Engineer: The target is a DUF5680 domain-containing protein from the Terrabacteria group, possibly just one domain of it.

Target sequence: MVEFEKGDFLTFLLEAKRHTYAALGDAASVRPVLPGSRQLEWRDRAWLYRDIYFGMAFFVGQEVVSWQAQPVWSMAYAGGVIEELGGQAEKVGTIYAFLRRALRQVSAELPFRGPACWEEQDWRYINRVEGNLEVFQGEEEITAAGTVLYRLRYCGGFLR

Starting binder: SFFFFDKLSKKQKYEELSKAMKRVARFLAKYGKDTRYSSVVRFLRKALEYFEKYAKDYKAGKAKELTLEEFDLLLSAAEYADQFLANE

Predicted complex (target, then binder):
Amino acid sequence: MVEFEKGDFLTFLLEAKRHTYAALGDAASVRPVLPGSRQLEWRDRAWLYRDIYFGMAFFVGQEVVSWQAQPVWSMAYAGGVIEELGGQAEKVGTIYAFLRRALRQVSAELPFRGPACWEEQDWRYINRVEGNLEVFQGEEEITAAGTVLYRLRYCGGFLR
Amino acid sequence: SFFFFDKLSKKQKYEELSKAMKRVARFLAKYGKDTRYSSVVRFLRKALEYFEKYAKDYKAGKAKELTLEEFDLLLSAAEYADQFLANE
């Protein structure tokens, strides 16, 4: 039986994403439980956020939030830079730098990835979701001058 | 550790980038001549050279404020380094 206020959950989720999305590479990183993965964690009292993922140009992972050591919410994701750009490290780095800036705009209204839209010159981030914190799915993309450079799909919800 | 770039002082930005670029330098020391990673090596060398020029100006009190784009790009280079260093 898991009892917590959903407002407290949302507050923690946003704080956790801000500390991991805005993390400077070493503050949230921990030794991964899965070989070959990377793992980010954020803890506040009885809350724990964990993000475990594999890959770089294309990546797959999941976020899990636990309350009092019990997993209560999760989001799985998969995506990355389009295939023809995947071997171009500087281009991938540039795309993910833009992605990081978009993801820093996370809000209570759309707490899954980034905002519905974020633009810098001719670069555009778009995020579309169906559902809510209970059960959701969505996708995000980045375009530059109208050309898609990056796509990711995600889904999740409260665990029962 | 603050969420927003605008809340970091110039000194905090420098210190975080310095830590990140040490990881890039370790990657280059280990893999810099490995032709399998030539695209990554090229990117990381450019990032490190850019930071070293910035660091020289910073220490001389002449550095301009880093843009968020520059800061994020240097962090992305460090993330590449971390991915390979974590696996080996």

None of these binders has been made or tested, and all structures and binding effects are predictions.

Would S76R+Y80N likely compromise the binder's hold on the target?

Analyst: Yes, likely severely. In the binder's third helix, S76 hydrogen-bonds to the target's G93 backbone and R100, while Y80 rests against target M56, A89 and V92. The variant cannot be placed reliably. Arginine may crowd a tight spot, and asparagine may cover the nonpolar patch poorly, but their effects cannot be separated. The starting design remains the incumbent, the best so far.

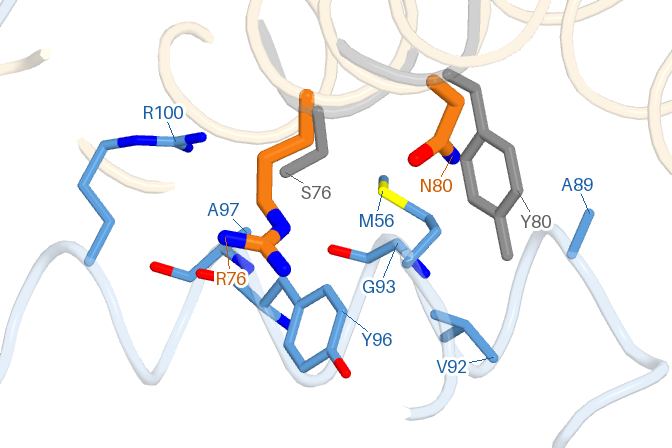
S76R+Y80N laid onto the earlier pose near target M56, A89, V92, G93 and R100, with old side chains gray, new ones orange and target residues blue. Here and below, any dashes link polar atoms that lie close in one sampled model; the text counts only contacts that most of the models share.

Engineer: Is predicted binding preserved, improved, or reduced following D72E?

Analyst: Sharply reduced. D72, also in the third helix, touches target A97 and forms salt bridges with R100, R101 and R104. Glutamate keeps the charge, yet the binder's position becomes uncertain. This suggests the arginine cluster needs the acid at aspartate's shorter reach.

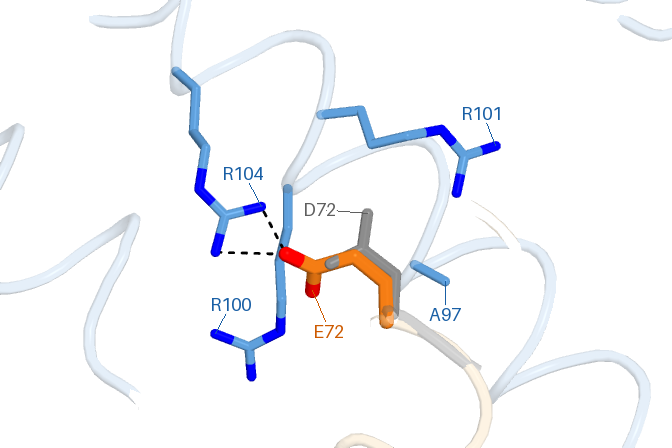
D72E beside target A97, R100, R101 and R104.

Engineer: Claim: the F4S+E79N variant and the incumbent are predicted to bind about equally. True or false?

Analyst: False; the variant is predicted to bind far worse. The binder's F4, in the opening loop, has no consistent target contact, whereas E79 in the third helix pairs with target R100. No dependable binding arrangement emerges afterward. Losing that charge pair is a plausible cause, though F4S may contribute.

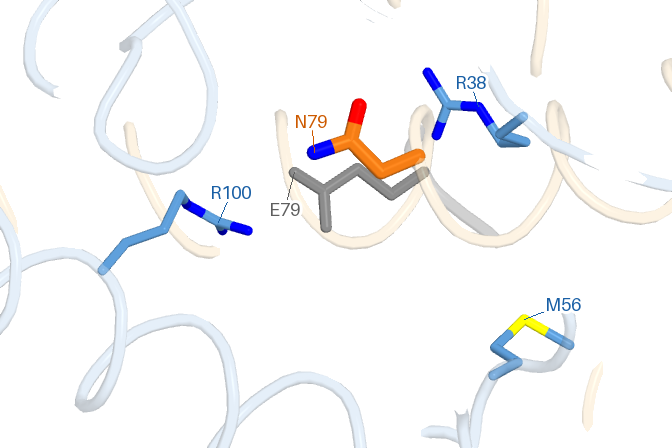
E79N near target R38, M56 and R100.

Engineer: Would Y80M likely weaken the binder's grip?

Analyst: Unlikely; the grip would probably tighten. Methionine meets the same target residues as tyrosine, M56, A89 and V92, so the contacts alone do not explain the gain. A flexible, nonpolar chain may fit this patch more comfortably than a rigid ring. Y80M joins the incumbent.

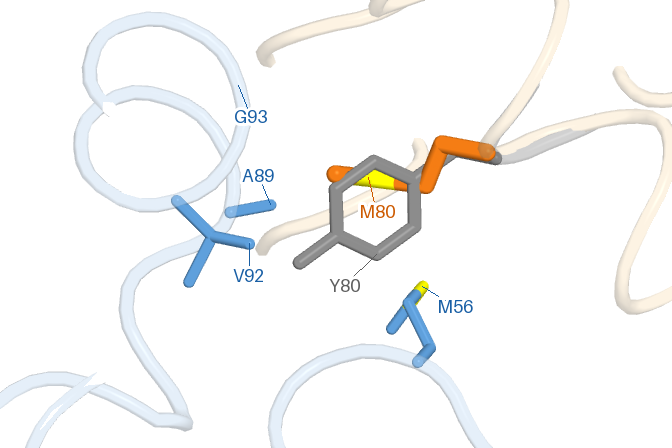
Y80M against target M56, A89, V92 and G93.

Engineer: Does Q83Y preserve, improve, or reduce predicted binding?

Analyst: It improves it. Near the end of the binder's third helix, Q83 touches target M56 in the incumbent. Tyrosine keeps that contact and extends to G55, and its flat ring probably covers this target loop better than an amide does. Q83Y is carried forward.

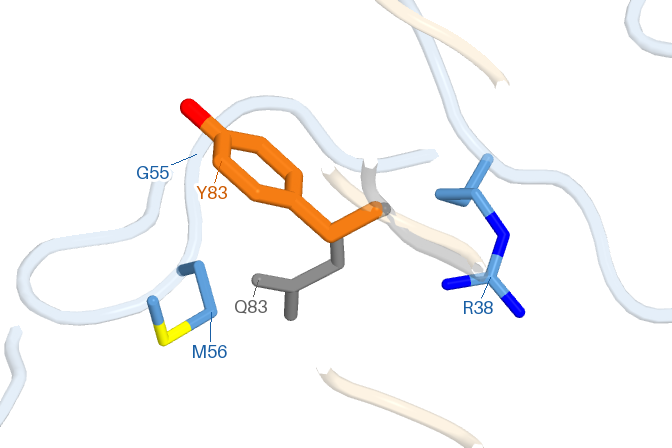
Q83Y near target R38, G55 and M56.

Engineer: Claim: the L68E variant should bind about as well as the incumbent. True or false?

Analyst: True, about equally in the prediction. Early in the binder's third helix, L68 lies against target R101. Glutamate retains this and adds a salt bridge to R104, while binder F4 loses touch with target H19. An extra charge pair need not bring a net gain, perhaps because water competes for it. Leucine stays.

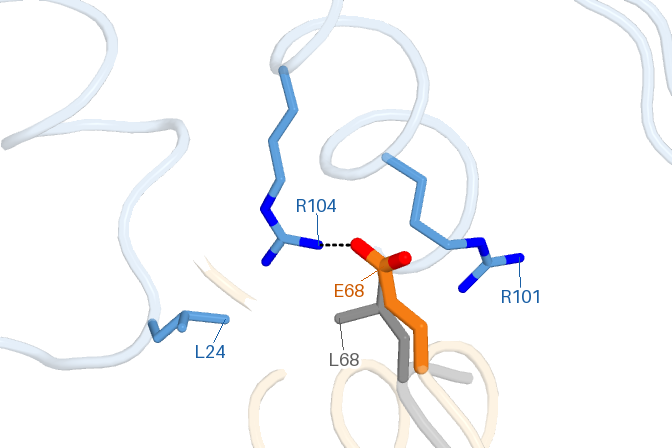
L68E near target L24, R101 and R104.

Engineer: Would F4L+S76V be expected to loosen the binder's hold?

Analyst: No, it would probably strengthen it. At binder position 4, leucine keeps the contact with target H19 but gives up R18. At 76, serine's hydrogen bonds to the target backbone at G93 and A97 give way to valine nestling against G93, Y96 and A97. Small glycine and alanine residues plausibly leave room on that helix for a compact nonpolar group.

Elsewhere, binder K19 replaces R23 as the partner of target D26, and binder D72 leans on target R100 while losing its salt bridge to R101. Neither replacement can take sole credit, and both enter the incumbent.

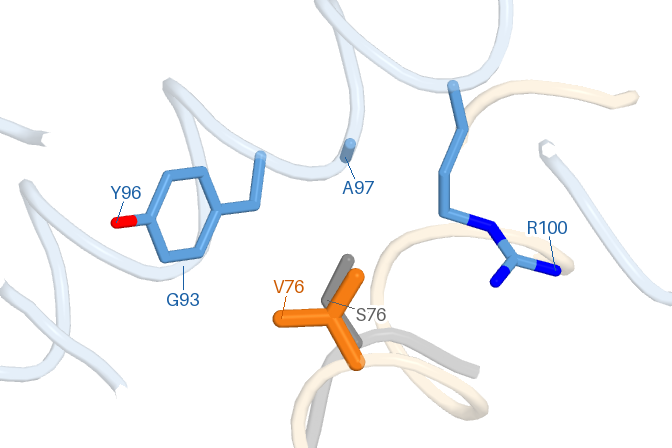
S76V against target G93, Y96, A97 and R100.

Engineer: Following L8K, is modelled binding preserved, improved, or reduced?

Analyst: Reduced. L8, in the binder's opening loop, touches target L24, and so does lysine. Binder R23 regains its salt bridge to target D26, but binder L75 loses contact with target R100. A charged side chain is probably a poorer neighbor for leucine, so L8 is retained.

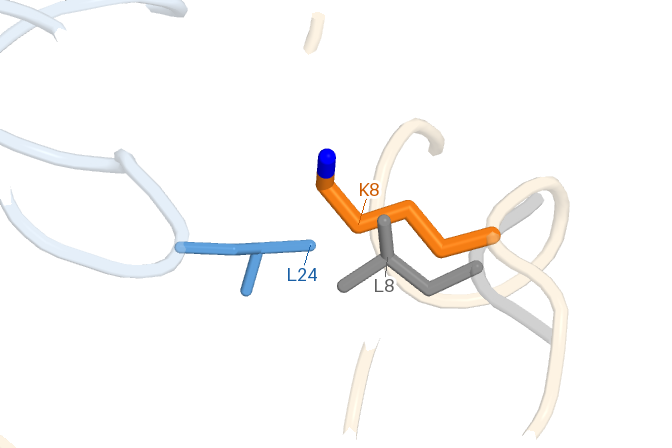
L8K beside target L24.

Engineer: Claim: Y83F leaves predicted binding about level with the incumbent. True or false?

Analyst: True, about level. Phenylalanine covers target G55 and M56 just as tyrosine does. That points to the ring as the useful part, with the hydroxyl adding little. The incumbent keeps tyrosine.

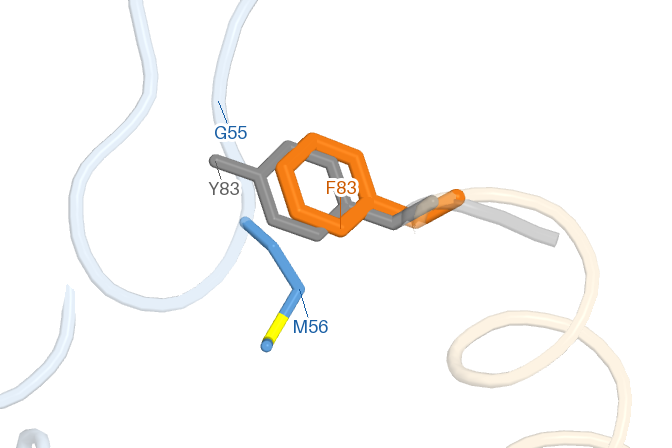
Y83F against target G55 and M56.

Engineer: Is L68Y likely to compromise the hold on the target?

Analyst: Yes, it likely weakens it. The binder's L68 now rests against target R104, whereas tyrosine only grazes R101 and R104. The salt bridge from binder K19 to target D26 also disappears. Since glutamate was tolerated here, the trouble may be the ring's bulk and rigidity. Leucine remains.

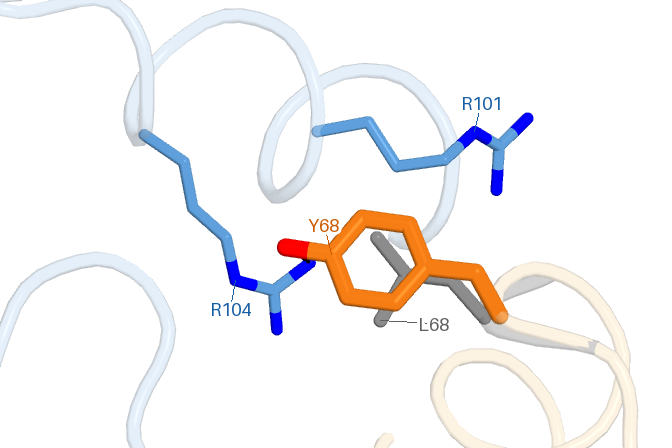
L68Y near target R101 and R104.

Engineer: Is binding expected to be preserved, improved, or reduced with D72S?

Analyst: Greatly reduced. The incumbent's D72 sits against target A97 and R100 and pairs with R100 and R104. With serine, the prediction settles on no trustworthy placement. Serine is small and polar but cannot offset the arginines' charge, so a short side chain alone appears insufficient.

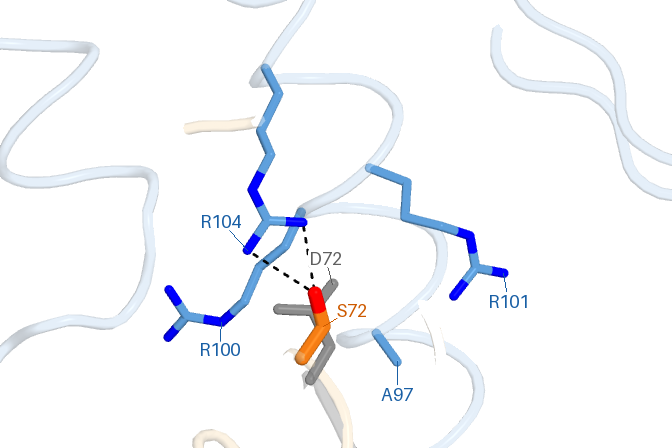
D72S among target A97, R100, R101 and R104.

Engineer: Claim: the S9T+F71M variant matches the incumbent in predicted binding. True or false?

Analyst: True, roughly. Neither serine nor threonine at binder loop position 9 consistently reaches the target. In the third helix, methionine loses the contact F71 makes with target L24. Meanwhile, binder E16 meets target L24, and binder F5 takes over from L68 against target R104. Binder R23 also replaces K19 opposite target D26. These shifts may offset the loss, and the incumbent is unchanged.

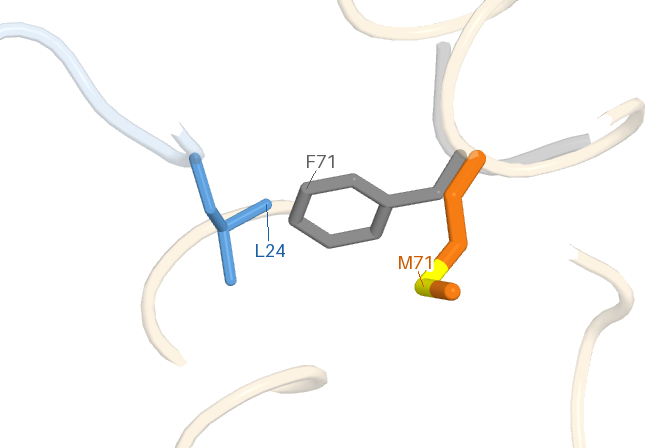
F71M near target L24.

Engineer: Would E16L+K46V likely undermine the binder's grip?

Analyst: Yes, likely by a wide margin. E16, in the binder's first helix, sits near the like-charged target D26, and leucine removes that repulsion while touching L24. In the second helix, however, valine loses K46's salt bridge to target E90 and finds no lasting contact. That loss may outweigh any benefit, though neither replacement appears alone. Both are left behind.

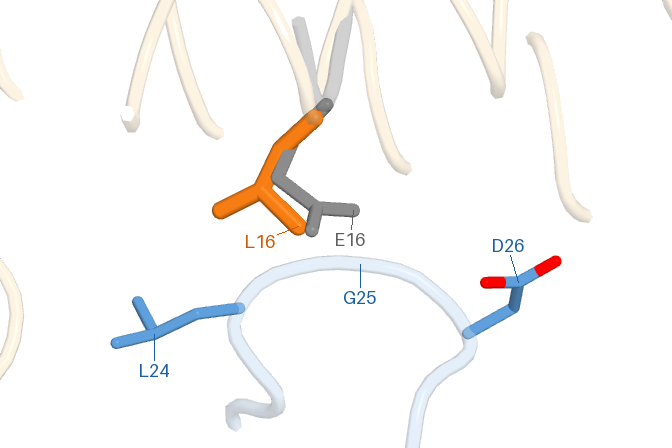
E16L near target L24, G25 and D26.

Engineer: Does predicted binding hold steady, rise, or fall following F84Y?

Analyst: It holds about steady. Late in the binder's third helix, either ring lies against target M56. The added hydroxyl gains no evident partner, so F84 stays.

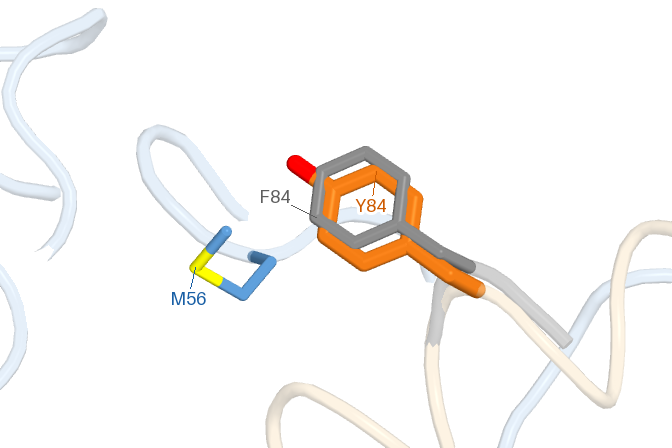
F84Y beside target M56.

Engineer: Claim: the D72I variant and the incumbent have similar predicted binding. True or false?

Analyst: False; the variant is expected to bind much worse, and its position on the target is unresolved. Isoleucine cannot reproduce aspartate's salt bridges to target R100 and R104. Together with glutamate and serine, this suggests that binder position 72 needs both negative charge and short reach.

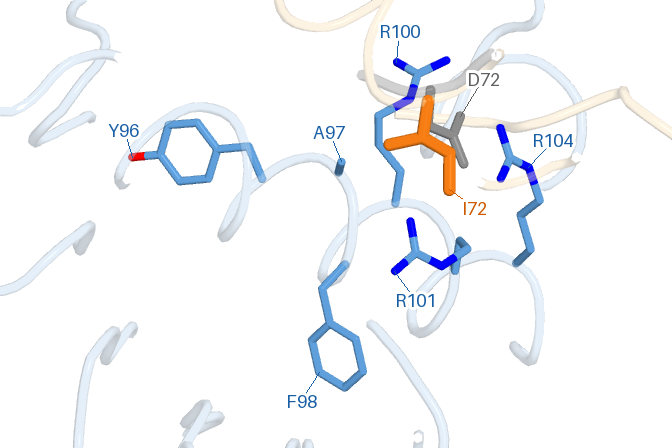
D72I laid onto the earlier pose near target A97, R100, R101 and R104.

Engineer: Would E79Y probably compromise the binder's hold?

Analyst: Yes, probably severely. Tyrosine touches target Y53 and M56 and hydrogen-bonds to the G55 backbone, but it gives up E79's salt bridge to target R100. The new contacts apparently cannot make up for it. This agrees with F4S+E79N, which also removed the acid, and E79 is kept.

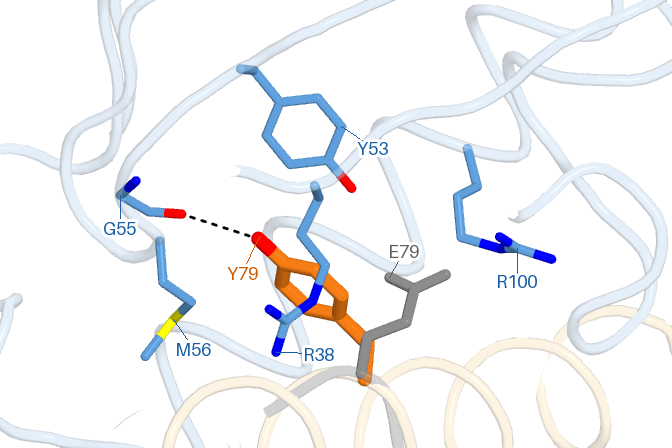
E79Y near target Y53, G55, M56 and R100.

Engineer: Which design comes out best overall?

Analyst: The one carrying F4L+S76V+Y80M+Q83Y. It is predicted to bind far better than the starting design, and its interface is modelled with confidence.

Final binder: SFFLFDKLSKKQKYEELSKAMKRVARFLAKYGKDTRYSSVVRFLRKALEYFEKYAKDYKAGKAKELTLEEFDLLLVAAEMADYFLANE

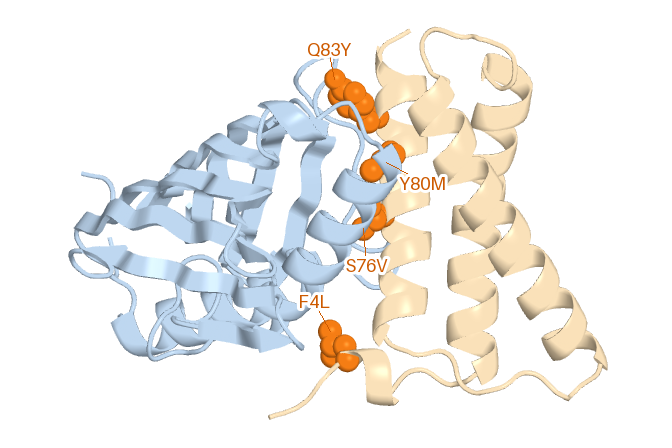
The final complex, with the target pale blue, the binder pale orange and side chains that differ from the start as orange spheres.

Engineer: What does this target want from a binder?

Analyst: The predictions favor a helix that presents acids to the target's arginines and nonpolar side chains to the surface beside them. On the binder, that means aspartate at 72 facing target R100 and R104, and glutamate at 79 facing R100. They favor methionine at 80 against target M56, A89 and V92, and an aromatic ring at 83 over G55 and M56, with either phenylalanine or tyrosine at 84. Compact valine at 76 fits against target G93, Y96 and A97, although its predicted benefit is shared with leucine at 4.

Around this core, the favored design keeps binder L8 against target L24 and binder K46 paired with target E90. Binder S39, V40 and F43 also meet the target around A89, but are never varied.

The predictions argue against lengthening or neutralizing the binder's D72, trading away the acid at 79, or placing lysine at 8 or tyrosine at 68. They also disfavor the pairs S76R+Y80N and E16L+K46V. Added contacts are no guarantee of better predicted binding, especially when they cost an existing salt bridge.